Side-chain replacements in a minibinder against a Thermus HicA toxin

Target, a type II toxin-antitoxin system HicA family toxin from Thermus: MPPKYRELRRWLRQAGFELQPGRGKGDHEVWKHPDGRLVILDPGKDPPPLGTFKKMLRDAGLPEEPFRERGRARKQRG

Starting design, an 82-residue minibinder: PLEEERRALAALRRAILRRLRRDPSLETVDRGRGEVSRFMDAVNAEGPDPDSPEYQALYAERSDLLMELERIYDAVEARAAQ

Structure prediction before any mutation:
């Protein structure tokens, strides 16, 4: 199951993204990384659908596997 | 099932970008963001299956448009700071 938006925001912050206040319209949020990457979060359904979650990670340049592996079981890589 | 909506989104994108070409301002970007948000709200009010391939394609196209608008926002903001 994809994470709730609260957890996704935490992951973005941990990856160096910062919320840009005043840039969204309605509920969507703009997140920027110092290297120029942009991510849009649109918290309509919470948690987001799987494809929506995967697109957010792709836009952020973050693979989904390391976050789960880092928090759970890196030994499964061996 | 969502083909008309995807076509409408493409037309909306063209209209927004045309306005930005004429008036590259933060206000015009912000208005465009609002139009895209309301478009997606109307789609969602019909209760489409968010896991369907057609919904996810529409969502992706909308997300790409929002990202496009944010890059324009950045460019406009940078020029205003000159």

The target site has a hydrophobic strand surface, V30, L38 and I40, bordered by H28, the basic R23, K25, K32, K55 and R58, and the acidic D42 and D59. The binder covers it with helix 3 and part of helix 2. All structures and binding effects are computed, not measured. Each mutant is built on and compared with the baseline, the best design so far. Residues belong to the binder unless marked as the target's.

When D51F, S63P and E70P are introduced, the predicted complex is far weaker. In the baseline, S63 rests against target K55 and E70 forms a salt bridge with target R23, while the loop residue D51 is peripheral. The mutant cannot be placed reliably, plausibly because two prolines disrupt helix 3 and one removes a paired charge.

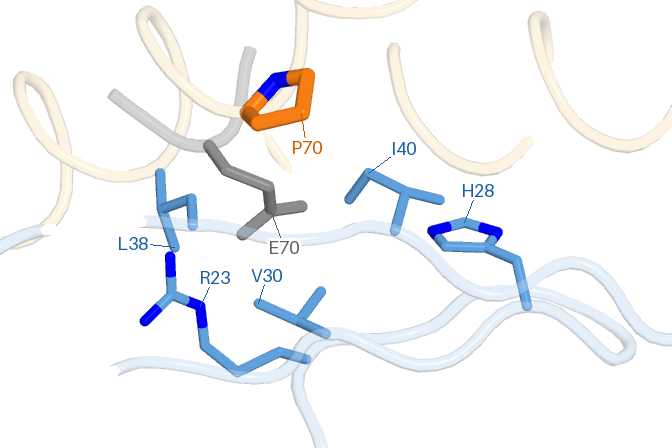
E70P is overlaid on the baseline pose, old side chain gray and new orange, with target R23, V30 and L38 in blue. These views use one predicted model apiece and draw its polar contacts as dashes; the description keeps to bonds found in a majority of the models.

With S37Q and R71L, predicted binding goes down. Q37 on helix 2 only grazes the target, as serine does, and L71 gives up most of arginine's packing against target L38. R33 also leaves target K25, so contacts seem to be lost without compensation.

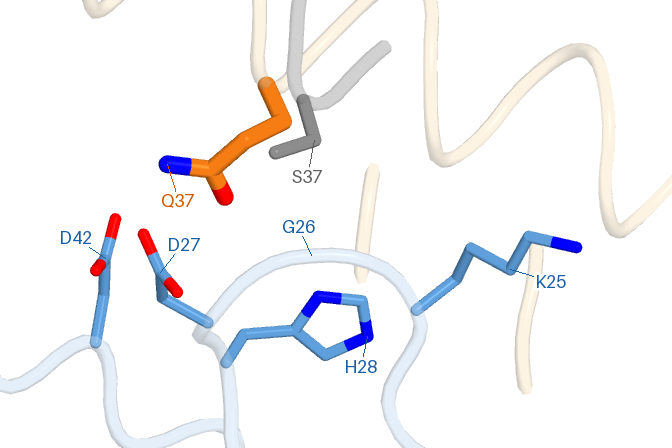
S37Q is shown near target K25, G26, D27 and H28.

As for A60K and E70A, the design is predicted to bind far worse, and its pose is uncertain. Alanine cannot keep the salt bridge to target R23, and lysine puts a positive charge where A60 meets target K55. Either could be costly.

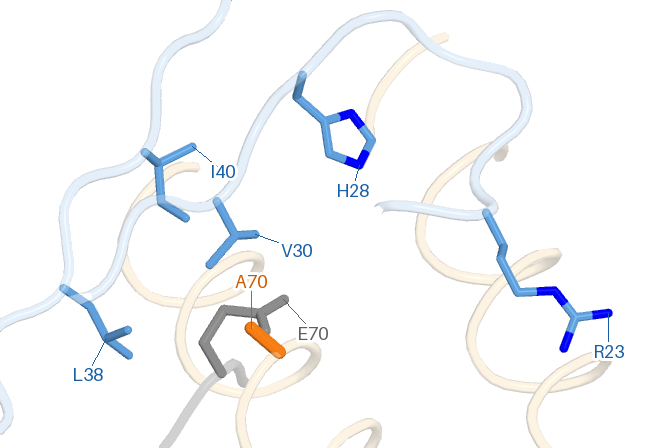
E70A is shown with target R23, V30 and L38.

When R33A, P50Y and E70R are introduced, the modelled complex is much weaker and has no dependable geometry. P50 lies in a loop at the margin, but R33 hydrogen bonds to the backbone of target R23 and lies against target K25 and H28. Alanine cannot reach as far, and R70 probably repels target R23.

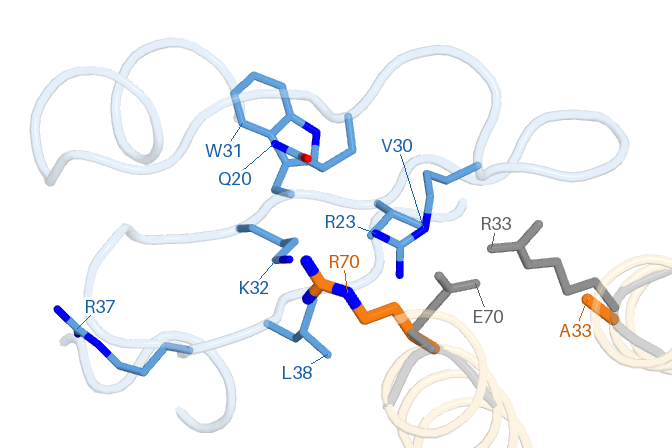
E70R and R33A are overlaid on the baseline pose near target R23, V30 and K32.

With A60I, L66Y and E70Y, computed binding drops. All three enlarge side chains on the contact face of helix 3, including L66, which sits on target H28 and I40. Crowding is possible, but the pose is too uncertain to show it.

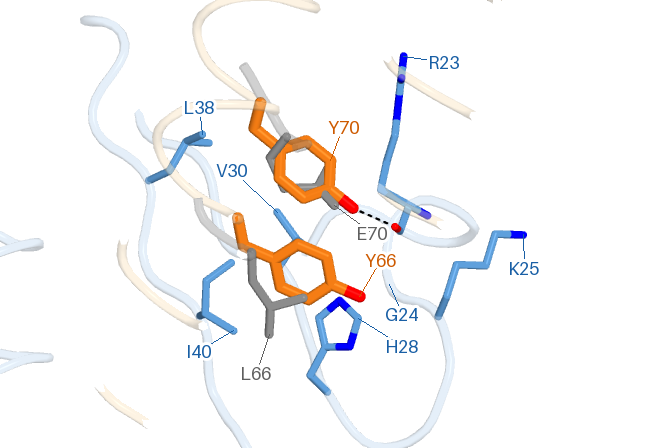
E70Y and L66Y are shown with target R23, H28, V30 and I40.

As for D30Q and D64Y, the design is expected to bind far worse. Baseline D30 and D64 form salt bridges with target K25 and K55, respectively. No reliable pose emerges with the neutral replacements, which suggests that one or both pairs help to anchor the binder.

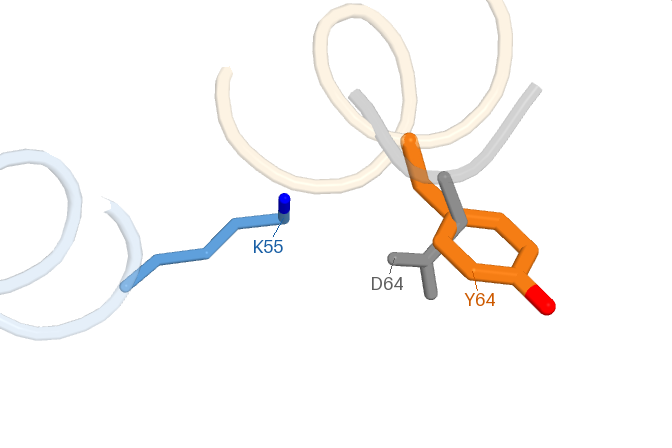
D64Y is shown beside target K55.

When Y59W and D64Q are introduced, the predicted complex is far weaker, with its arrangement unresolved. Tryptophan adds bulk where Y59 meets target T52, and glutamine removes the charge facing target K55. Losing D64 is common to this mutant and the previous one, though neither isolates it.

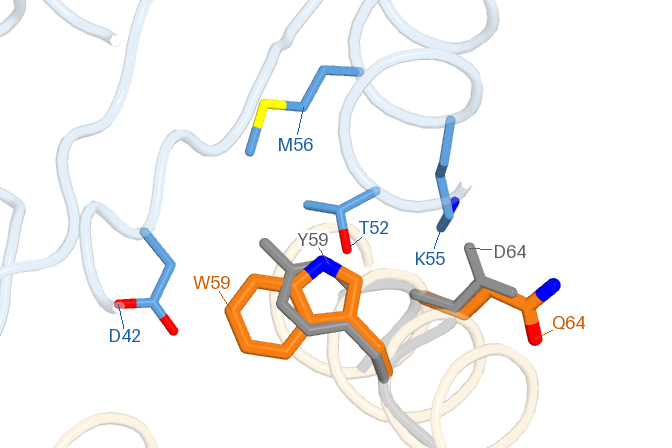
Y59W and D64Q are overlaid on the baseline pose near target D42, T52 and K55.

With S63K, Y73F and D74Q, predicted binding falls sharply, and no trustworthy pose remains. Phenylalanine keeps the ring that lies against target R23. The likelier costs are a lysine next to target K55 and the loss of the D74 salt bridges to target R23 and K32.

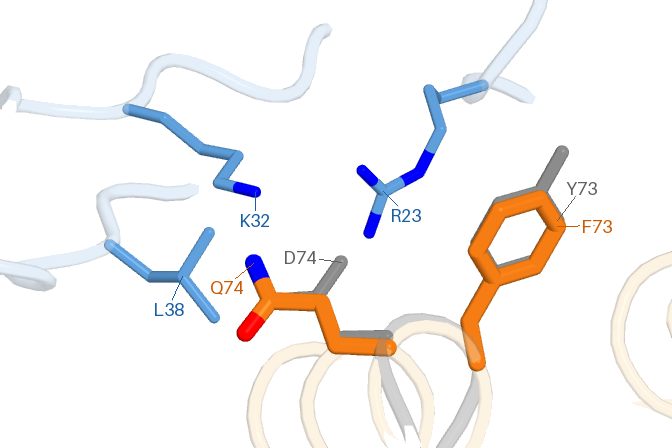
D74Q and Y73F are overlaid on the baseline pose near target R23, K32 and L38.

As for R71K and Y73R, the design ends up binding worse in the model. K71 scarcely reaches target L38, and R73 sets a like charge beside target R23 in place of aromatic packing. The D30 salt bridge and the E70 backbone hydrogen bond also disappear, suggesting a poorer fit along the target's R23 to K25 loop.

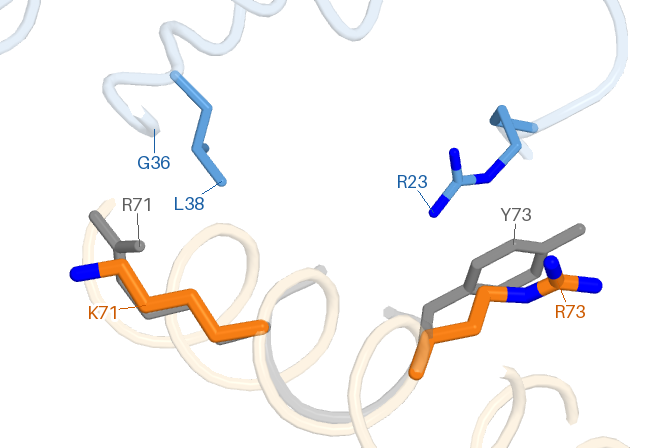
Y73R and R71K are shown with target R23, G36 and L38.

When R33E and E70Y are introduced, the predicted complex is about as tight as before, and the baseline stands. E70 and D74 lose their salt bridges to target R23, but E33 supplies one. Y70 spreads over target R23, V30, L38 and I40 and hydrogen bonds to target H28, while D51 pairs with target K45. The acid at position 70 thus appears dispensable when other contacts compensate.

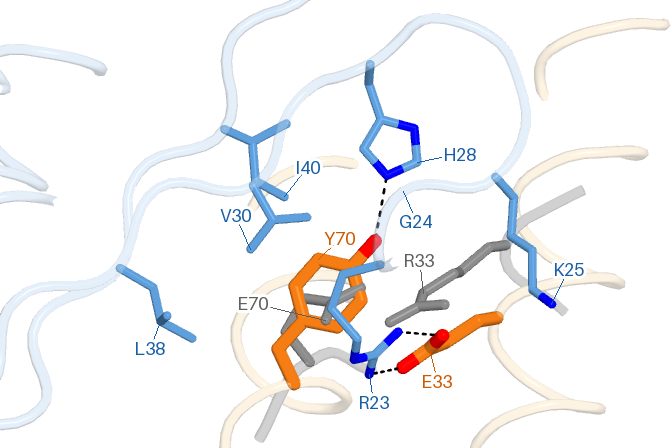
E70Y and R33E are shown with target R23, H28, V30, L38 and I40.

With S37H, R62H and E70W, computed binding goes down steeply, and the mutant has no clear placement. S37 contributes little contact, but R62 and E70 pair with target D42 and R23. Both salt bridges are presumably lost, this time with no new acid at position 33.

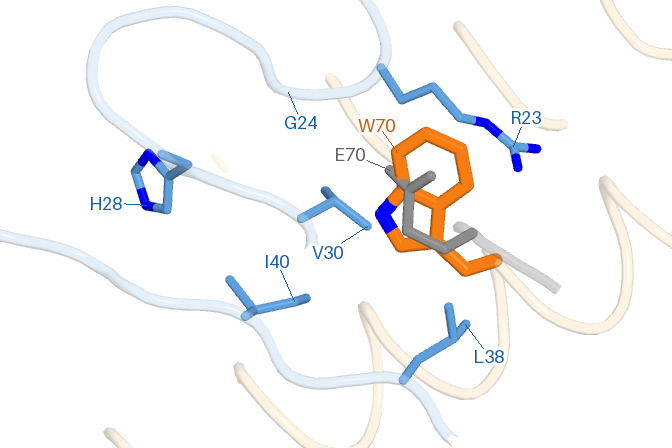
E70W is shown with target R23, H28, V30 and L38.

As for D64R, L66F and E70T, the design is predicted to bind far worse. Without a reliable pose, the causes are conjecture: arginine may repel target K55, threonine offers target R23 no charge, and phenylalanine may fit target H28 and I40 less well than leucine.

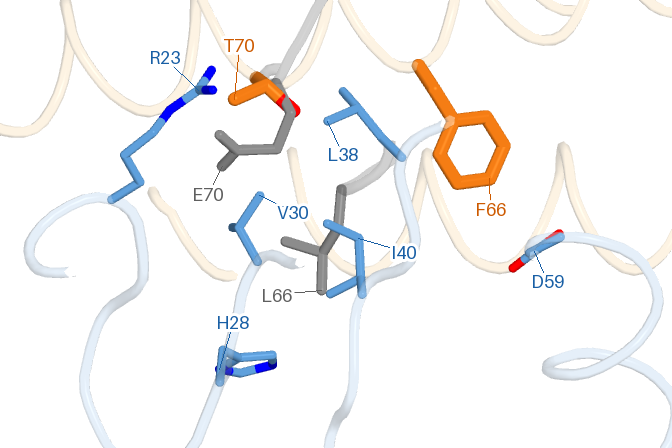
E70T and L66F are shown with target R23, H28 and I40.

When S37D and M67I are introduced, the predicted complex is tighter, and this mutant becomes the baseline. Whereas serine hardly engages the target, D37 lies against target K25 and hydrogen bonds to target H28, an acid that probably suits this basic loop. I67 keeps methionine's contacts with target L38, I40 and D59 using a less flexible side chain. R71 gains a hydrogen bond to the target G36 backbone, while R33 loses contact with target K25. Either replacement could account for the gain.

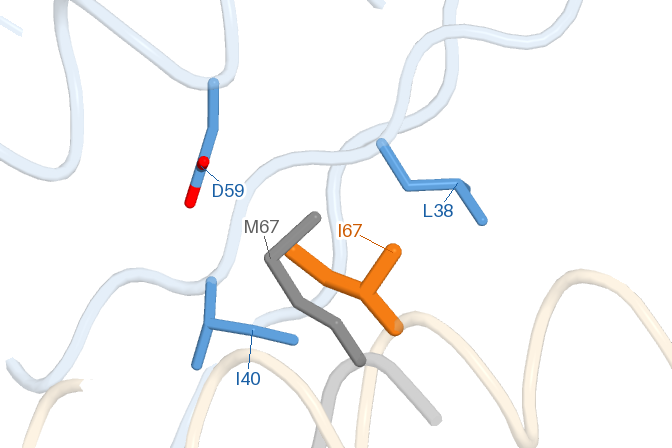
M67I is shown with target L38, I40 and D59.

With A60D and R71Y, modelled binding goes up, and both enter the baseline. D60 keeps alanine's contact with target K55 and adds a salt bridge to target R58. Y71, like arginine, touches target L38 and bonds to the target G36 backbone, and P50 now meets target P49. The added charge pair is a plausible cause, but is not tested alone.

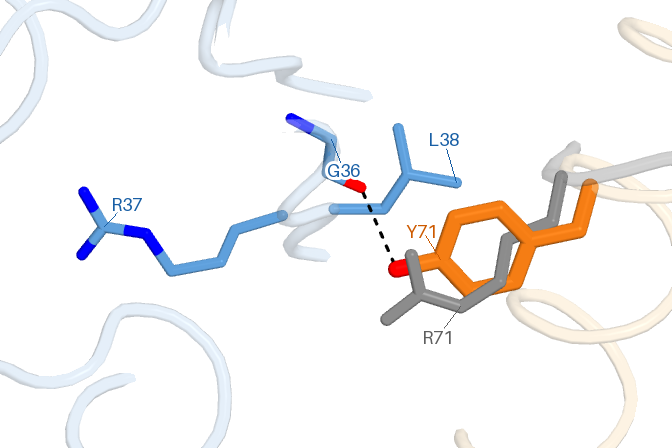
R71Y is shown with target G36, R37 and L38.

As for A15R, S63T and Y71Q, the design is predicted to bind better, and all three are carried forward. With its extra methyl group, T63 reaches target I40 as well as target K55. Position 15 on helix 1 makes no lasting target contact before or after, and Q71 loses tyrosine's hydrogen bond and most of its packing. Better central packing may outweigh that loss, though the contacts explain the result only partly.

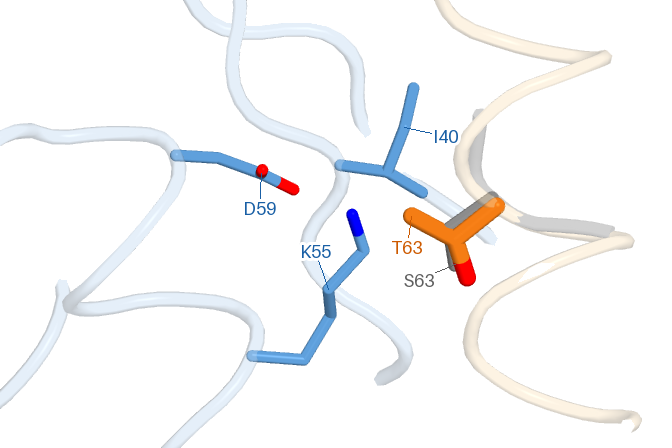
S63T is shown with target I40, K55 and D59.

When Q56H and Y73G are introduced, the computed complex is weaker. H56 keeps glutamine's hydrogen bond to the backbone of target G51 but not that to target T52. Glycine removes the ring lying on target R23 and may loosen helix 3. D30, R33 and D37 each lose a contact with the target's basic loop, which a new salt bridge from E77 to target R23 apparently fails to offset.

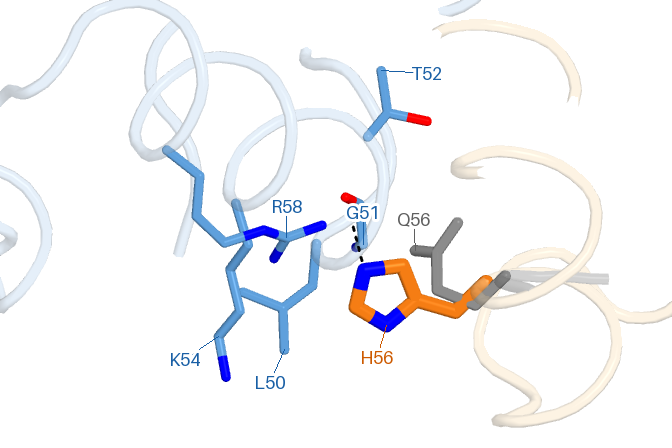
Q56H is shown with target G51 and T52.

With D37S, D64E and E70K, predicted binding falls a long way, and the pose becomes unreliable. Serine removes the acid beside target K25, and lysine reverses the charge facing target R23, both likely penalties. E64 keeps its charge on a longer side chain, and its own effect is unknown.

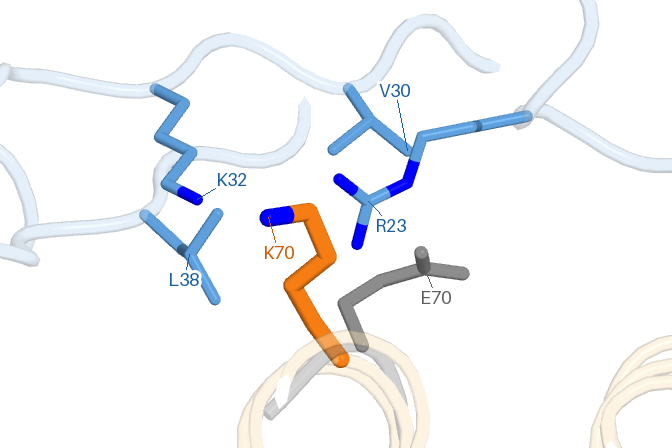
E70K is overlaid on the baseline pose near target R23, V30 and K32.

As for L66S and E70V, the design is expected to bind worse. The small S66 still touches target I40 but no longer target H28. V70 meets target V30 and L38 but gives up glutamate's bonds to target R23, and D30 loses its salt bridge to target K25. The added hydrophobic contact seems too little to compensate.

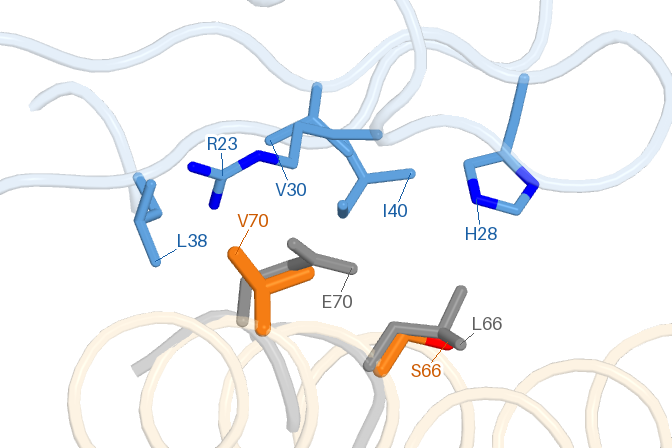
E70V and L66S are shown with target R23, H28, V30, L38 and I40.

The best design carries A15R, S37D, A60D, S63T, M67I and R71Q, has a confidently modelled interface, and is predicted to bind far better than the start: PLEEERRALAALRRRILRRLRRDPSLETVDRGRGEVDRFMDAVNAEGPDPDSPEYQALYDERTDLLIELEQIYDAVEARAAQ

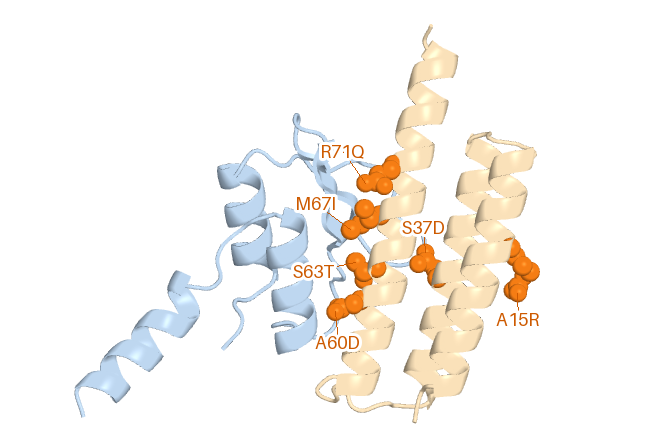
The final complex is shown with the target pale blue, the binder pale orange and the side chains that differ from the start as orange spheres.

The predictions favor a compact hydrophobic center surrounded by acids, although every replacement is tested alongside others. L66, I67 and T63 cover target I40 and its neighbors. Around them, D30 and D37 face target K25, D60 pairs with target R58, D64 with target K55, E70 with target R23, and D74 with target R23 and K32. R62 complements target D42, Q56 bonds to the target backbone, and Y73 lays a ring against target R23. Position 71 appears more permissive, and tyrosine is tolerated at 70 when accompanied by E33. The predictions disfavor removing acids without compensation, adding positive charge near target R23 or K55, and placing proline or glycine on the contact face of helix 3.